Substitutions in a nanobody designed against an odorant binding protein from Ditrysia

Target, the odorant binding protein: MTRQQLKNSGKLMKKSCMPKNDVTEDDVGQIEQGKFLENRNVMCYIACIYTMTQVVKNNKLSYDAVIKQVDVMFPAEMRDAVKAAATYCKDVAKKYKDLCEASYWTAKCMYDFDAVNFVFP

Starting nanobody, numbered sequentially along the chain: QVQLQESGGGLVQAGGSLRLSCVASGRSISDDSMVWFRQAPGKERKFVAAIRRDDPKYAESVKGRFTISRDNAKNTVHLQMNSLKPEDTAVYYCHSLSKPLRESYWGKGTQVTVSS

Backbone model:
Amino acid sequence: MTRQQLKNSGKLMKKSCMPKNDVTEDDVGQIEQGKFLENRNVMCYIACIYTMTQVVKNNKLSYDAVIKQVDVMFPAEMRDAVKAAATYCKDVAKKYKDLCEASYWTAKCMYDFDAVNFVFP
Amino acid sequence: QVQLQESGGGLVQAGGSLRLSCVASGRSISDDSMVWFRQAPGKERKFVAAIRRDDPKYAESVKGRFTISRDNAKNTVHLQMNSLKPEDTAVYYCHSLSKPLRESYWGKGTQVTVSS
Repeated sequence: MTRQQLKNSGKLMKKSCMPKNDVTEDDVGQIEQGKFLENRNVMCYIACIYTMTQVVKNNKLSYDAVIKQVDVMFPAEMRDAVKAAATYCKDVAKKYKDLCEASYWTAKCMYDFDAVNFVFP
Repeated sequence: QVQLQESGGGLVQAGGSLRLSCVASGRSISDDSMVWFRQAPGKERKFVAAIRRDDPKYAESVKGRFTISRDNAKNTVHLQMNSLKPEDTAVYYCHSLSKPLRESYWGKGTQVTVSS
């Protein structure tokens, strides 16, 4: 996808995941800029986005699915960087049984590692 | 502006060791995420190792053989490469990522060649 196509796809997922998780734009609209509220509804919103991008398997984040989906979803010029962030952060999810917490801390790890290439609706 | 300069590459026999250095100038990289990538001829550039603060991570293919470390006093990142294999042959690139500045920089690369 191009960067604009990735952004447009993200808007559709956001429109679906916000009401499901009872979050507002103030809660989730600045995740891409590093505003990670430690609120369970925000955590489950992030899990909802990951579920819609097909990187959740058997209610767990799948590193292999993440790497595969980066090649499908991201512009070619971003793929090396996004895969590096996913690889750096791949063991974060293992610390949590709960998908919402695993998703939240994985996304935050990837942002903290590479804010330049972090994209999140 | 950050400039990254890699050094320490060269020709080595399989089983040997090399130590790569990446020296930064222009500003402190102590708060950056620092990454080593490598690119073999005709292949995509691949992640090797990264460090943020004091937390290193490695590609599965180099775990136990390579060690990334940071010397903030010298504004330098190192990659100690032990038990080298012919498949480690590549140009190795240093890459810096600044979260607060939203900036990234690449070094020019250093060639590593491992003969059988």

All structures and binding effects described here are model predictions, and experiments might show otherwise.

The first mutant is V35W/A50V/D55L. In the starting binder, V35 rests on target F113, A50 lies against Y88 and F113, and the backbone of D55 hydrogen-bonds to Y88. With these substitutions in place, the target is predicted to be engaged far worse. The binder shifts: W35 reaches target A81, F113 and D114, V50 keeps only F113, and L55 has no lasting contact. Binder S33 also loses its hold on F113. Added bulk may displace the binder, though no single substitution can be blamed.

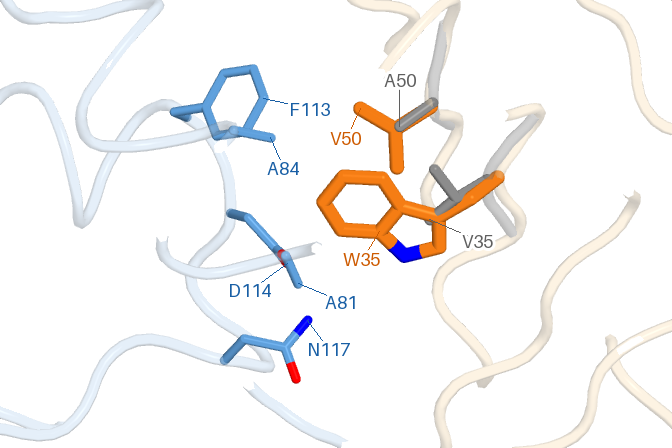
V35W and A50V near target A81, F113 and D114, with the old binder overlaid on the new pose, old side chains in gray, new ones in orange and target residues in blue. Throughout, dashed lines are the polar contacts of just the one model drawn; the text follows the consensus of the predictions, so the two can differ.

In R52H/E103K, the binder's R52 (CDR2) starts out against target Y88, D112 and F113, hydrogen-bonding to Y88 and the D112 backbone, while E103 (CDR3) only grazes V116. The variant is predicted to leave this binder better able to bind, and it becomes the parent sequence. H52 keeps Y88 and F113 but gives up D112, and K103 still only grazes V116. These contacts do not explain the gain, although lysine may suit the nearby acidic target surface better than glutamate.

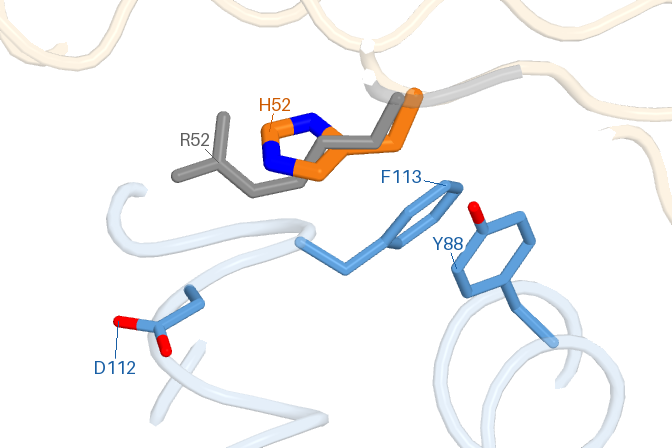
R52H with target Y88, D112 and F113.

S33N/S104K replaces the binder's S33, a CDR1 residue that touches target F113 and hydrogen-bonds to its backbone, and S104, which just brushes V116. The computed verdict is greatly reduced binding. No reliable binding arrangement emerges. Asparagine may fit poorly where the short serine meets the target backbone, but the lysine could also be responsible.

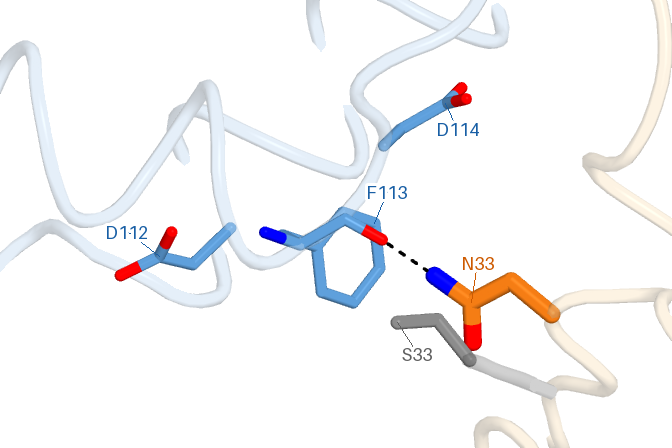
S33N with target D112, F113 and D114.

I29F/H52R changes binder I29, which has no stable target contact, and H52, which sits against target Y88 and F113. With this pair in place, the target is predicted to be engaged about as well as by the parent sequence, which is retained. F29 remains unengaged and R52 recovers its contacts with D112, while binder R45 loses its salt bridge to target D80. Arginine and histidine therefore seem comparable at position 52, unless opposing effects cancel.

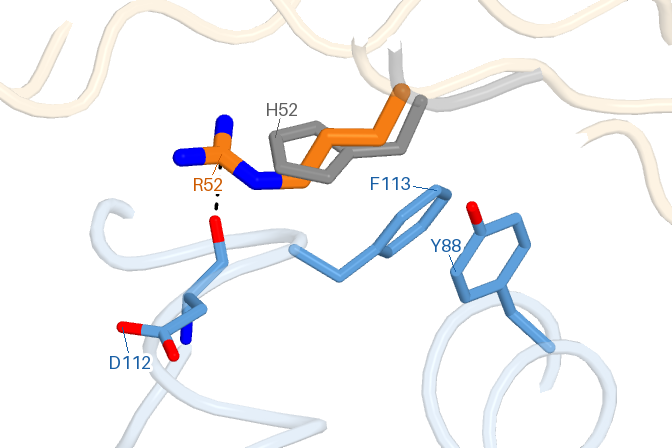
H52R with target Y88, D112 and F113.

D55G removes the side chain of a CDR2 residue whose backbone hydrogen-bonds to target Y88. The variant is expected to leave the binder less able to bind. Glycine keeps that bond, and binder D54 and K57 even gain contacts with target Y88 and D91, respectively. Little in the contacts accounts for the decline, but aspartate may help shape a loop that glycine makes more flexible.

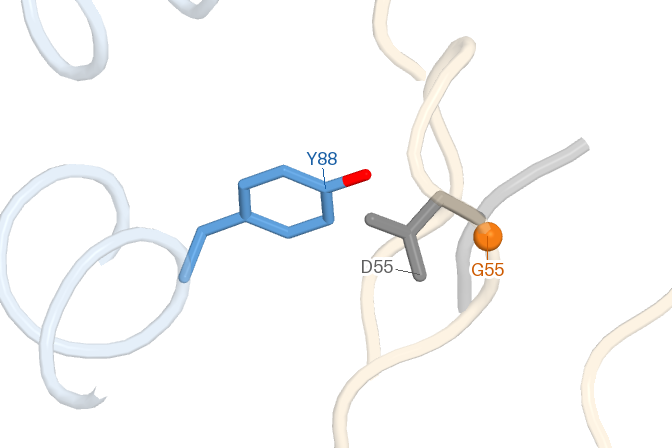
D55G with target Y88.

V35I/R102P alters binder V35, which lies on target F113, and R102 of CDR3, which in this parent hydrogen-bonds to the A115 backbone. The predicted verdict is much weaker binding, and the mutant cannot be placed on the target with confidence. Proline removes the arginine's hydrogen-bond donors and constrains the loop, while isoleucine may crowd F113. Either could account for the loss.

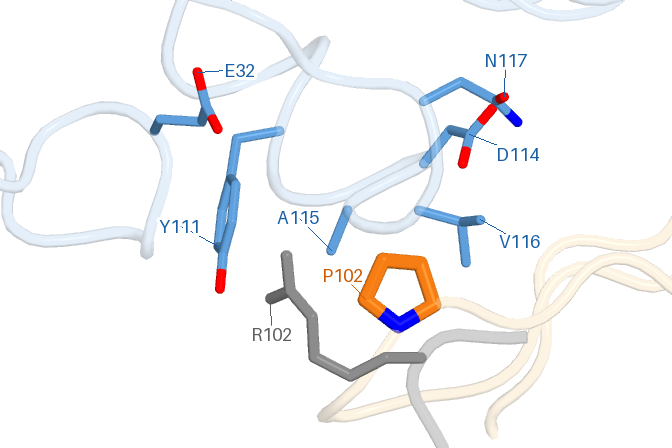
R102P overlaid on the parent's pose, near target Y111, A115 and V116.

S33G strips the side chain from the binder serine that touches target F113 and bonds to its backbone. With glycine in place, the target is predicted to be engaged far worse than by the parent sequence, and no dependable pose is found. This substitution stands alone, so the serine itself matters, probably because its small hydroxyl-bearing side chain can make a close hydrogen bond without crowding.

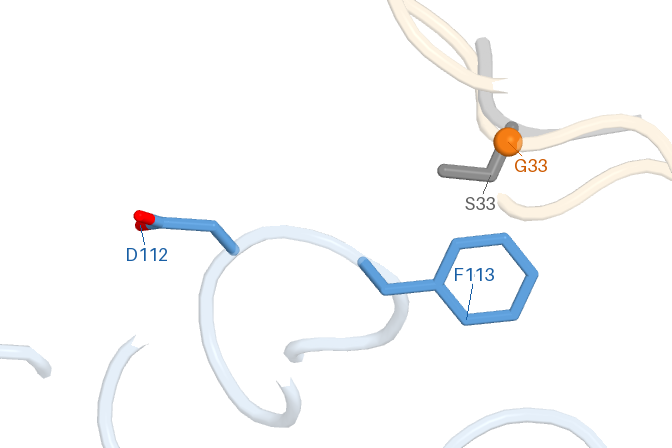
S33G with target D112 and F113.

K103E restores the original glutamate at a binder position that only skims target V116. The variant is predicted to leave the binder far less able to bind, with no convincing pose. This reversion points to E103K as the useful part of R52H/E103K. Since direct contact is minimal, the likely explanation is longer-range electrostatics, with target D112 and D114 favoring a positive CDR3.

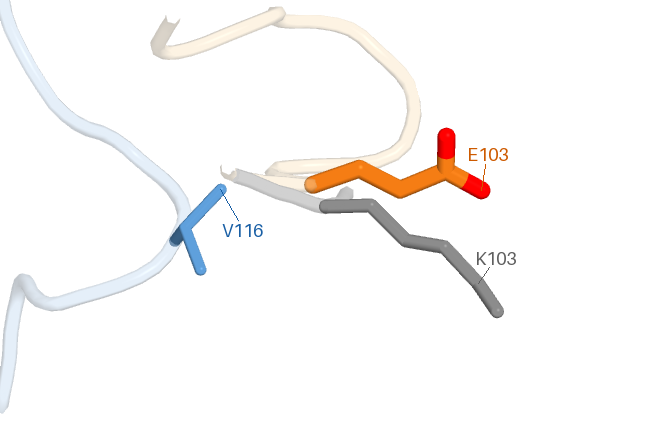
K103E overlaid on the parent's pose, with target V116.

L97I exchanges the binder's CDR3 leucine, which lies against target F113 and D114, for its isomer. The computed verdict is improved binding, and the mutant becomes the parent sequence. I97 keeps D114 and trades F113 for V116, and binder R45 gains packing against target D80. Isoleucine branches closer to the backbone, which may give a better hydrophobic fit to V116 at the same volume.

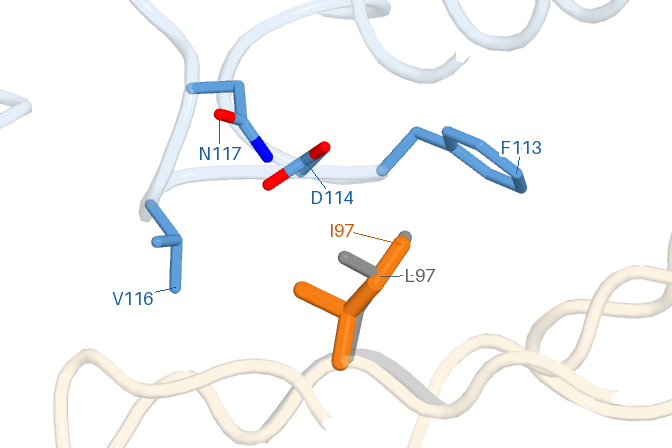
L97I with target F113, D114 and V116.

S33K/V35A/A50R changes three small binder residues that all touch target F113, with A50 also meeting Y88. With these in place, the target is expected to be engaged far worse, and the binder finds no well-defined position. Long, charged side chains probably fit badly around the phenyl ring, and alanine offers it less surface than valine, but these effects are not separated. Extra positive charge is apparently not helpful everywhere.

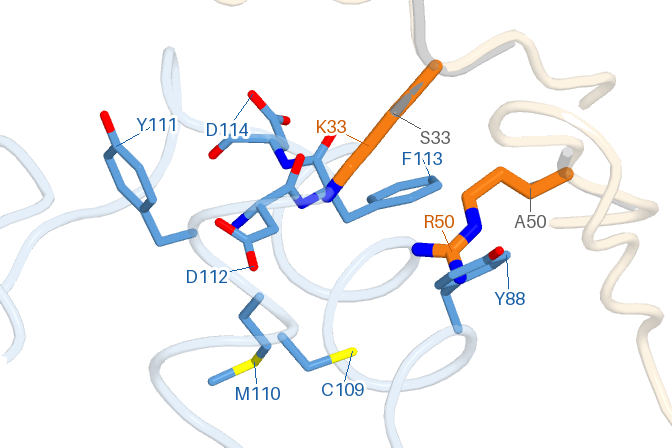
A50R and S33K overlaid on the parent's pose, near target Y88, D112 and F113.

H52F/R53G/K103E replaces binder H52, which contacts target Y88 and F113, R53, which has no persistent partner, and K103, at the fringe of V116. The variant is predicted to leave the binder much less able to bind, and it yields no trustworthy pose. K103E had a similar effect by itself, so little can be concluded about the other two substitutions.

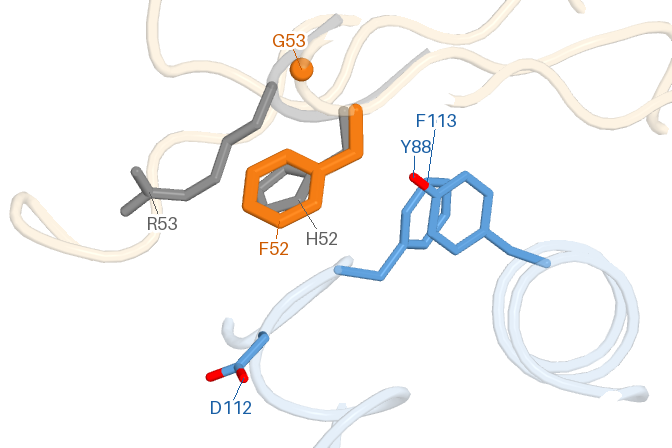
H52F and R53G with target Y88, D112 and F113.

H52R/Y58A/P100K changes binder H52, seated against target Y88 and F113, along with Y58 and P100, neither of which makes lasting contact. The predicted verdict is improved binding, and this mutant is carried forward as the parent sequence. R52 again reaches D112 and bonds to its backbone, and binder R102 gains contact with target A115, while A58 and K100 remain unengaged. H52R brought no clear gain alongside I29F, so added CDR3 charge or altered loop shape may contribute, but none of the three is isolated.

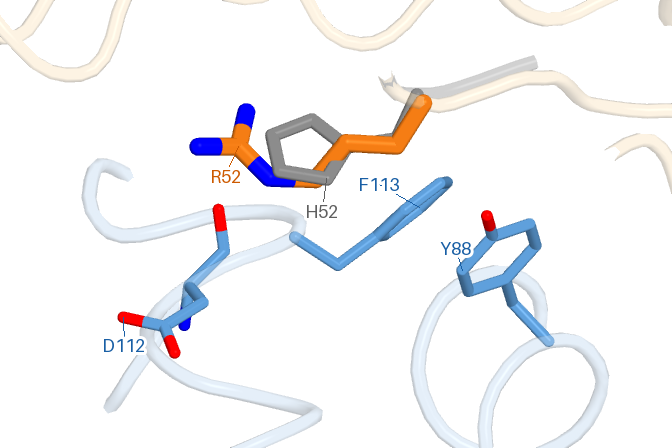
H52R with target Y88, D112 and F113.

I51Y/D55M alters binder I51, which lightly touches target Y88, and D55, whose backbone bonds to the same tyrosine. With this pair in place, the target is predicted to be engaged far worse than by the parent sequence. Both contacts persist, and binder R102 merely loses A115, which hardly explains so large a drop. Every replacement of D55 has accompanied a decline, consistent with a role in loop shape, although the bulky Y51 may also disturb CDR2.

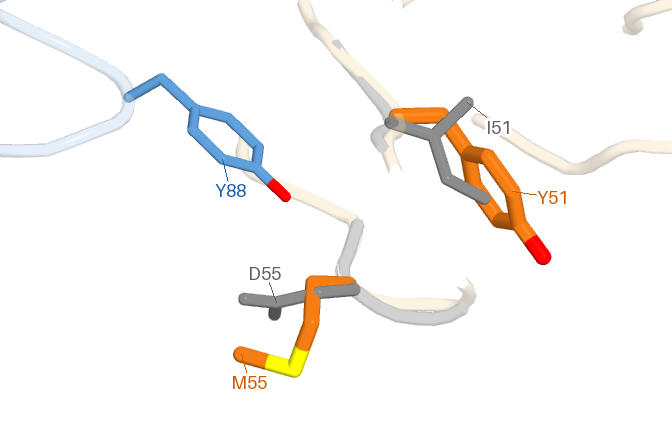
D55M and I51Y with target Y88.

S28N/R52L replaces binder S28, which has no steady partner, and R52, which spans target Y88, D112 and F113. The variant is expected to leave the binder about as able to bind, and the parent sequence is kept. N28 stays unengaged. L52 loses F113 and the hydrogen bond to D112, but still lies against Y88 and D112 and keeps its backbone bond to Y88. Those retained contacts seem to matter more than the arginine's charge.

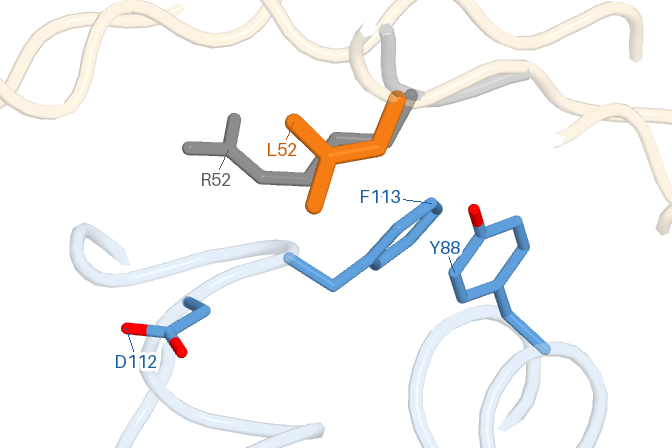
R52L with target Y88, D112 and F113.

I97Y/R102K changes binder I97, which rests on target D114 and V116, and R102, which hydrogen-bonds to Y111 and the Q33 backbone and packs against Y111 and A115. The computed verdict is sharply reduced binding. Y97 contacts F113 and D114 but not V116, and K102 only brushes A115 and V116. Lysine preserves the charge yet apparently cannot reproduce the guanidinium group's hydrogen bonds, and tyrosine may be too large, so both may contribute.

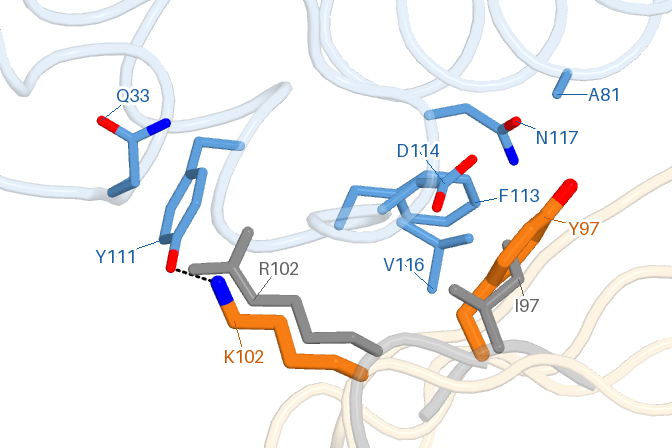
R102K and I97Y with target Q33, Y111, F113, D114 and V116.

I97A shortens the binder side chain that meets target D114 and V116. With alanine in place, the target is predicted to be engaged worse than by the parent sequence. A97 reaches only D114, and new polar contacts elsewhere, including a salt bridge from binder E44 to target K83, do not compensate. The lost hydrophobic packing against V116 is a likely cause.

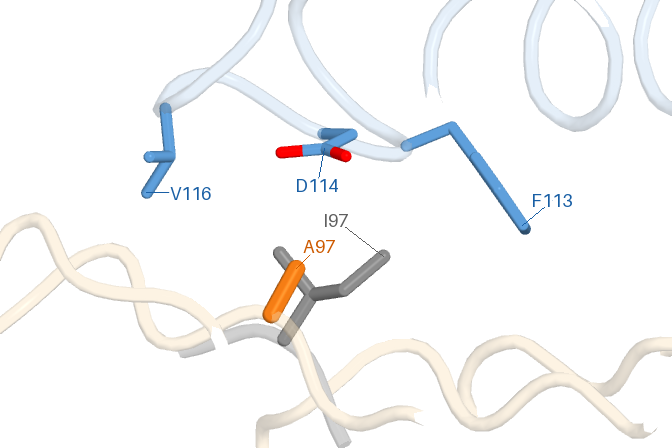
I97A with target F113, D114 and V116.

I97D puts a carboxylate in place of the same isoleucine, beside target D114 and V116. The variant is predicted to leave the binder far less able to bind. D97 touches V116 and hydrogen-bonds to N117, but it sits near the like charge of D114, and binder K99 loses its salt bridge to target D112. Repulsion probably explains why aspartate costs more than alanine.

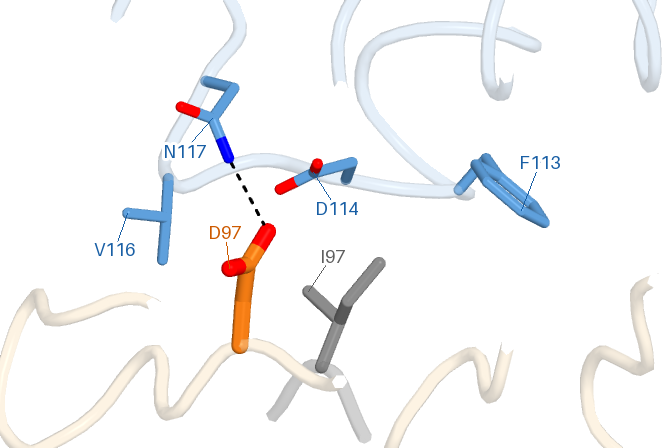
I97D with target D114, V116 and N117.

S98T adds a methyl group to a CDR3 serine that makes only glancing contact with target V116. The predicted verdict is reduced binding. T98 is just as peripheral, while binder R102 loses its packing on target A115. The branched side chain may subtly reshape the loop, though the contacts offer no firm explanation.

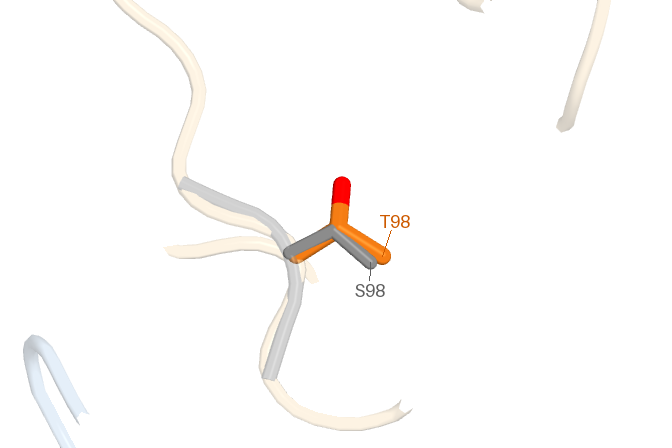
S98T, with no target residue near enough to be drawn.

The best design overall carries Y58A/L97I/P100K/E103K, with position 52 back at arginine. It is predicted to bind far better than the starting nanobody, through a confidently modelled interface.

Its sequence is: QVQLQESGGGLVQAGGSLRLSCVASGRSISDDSMVWFRQAPGKERKFVAAIRRDDPKAAESVKGRFTISRDNAKNTVHLQMNSLKPEDTAVYYCHSISKKLRKSYWGKGTQVTVSS

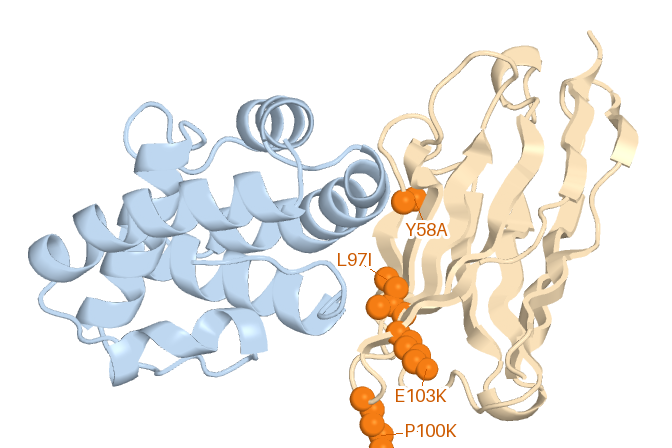
The final complex, with the target in pale blue, the binder in pale orange and side chains that differ from the start as orange spheres.

The predictions favor a binder that surrounds target F113 with small side chains: serine at 33 for the hydrogen bond to the target backbone, valine at 35 and alanine at 50. Target Y88 accepts the backbone contacts of binder positions 52 and 55, with arginine, histidine or leucine tolerated at 52 and aspartate preferred at 55. The framework residues F37, R45 and F47, never varied here, cover the helical patch of target D80, A84 and T87.

In CDR3, the predictions favor isoleucine at 97 against target V116, serine at 98, K99 paired with target D112, arginine at 102 reaching target Q33 and Y111, and lysine at 103. They disfavor acidic residues at 97 or 103 and the loss of the side chain at 33 or 55. Bulky substitutions around target F113 also appear best avoided, although these were only examined in combination.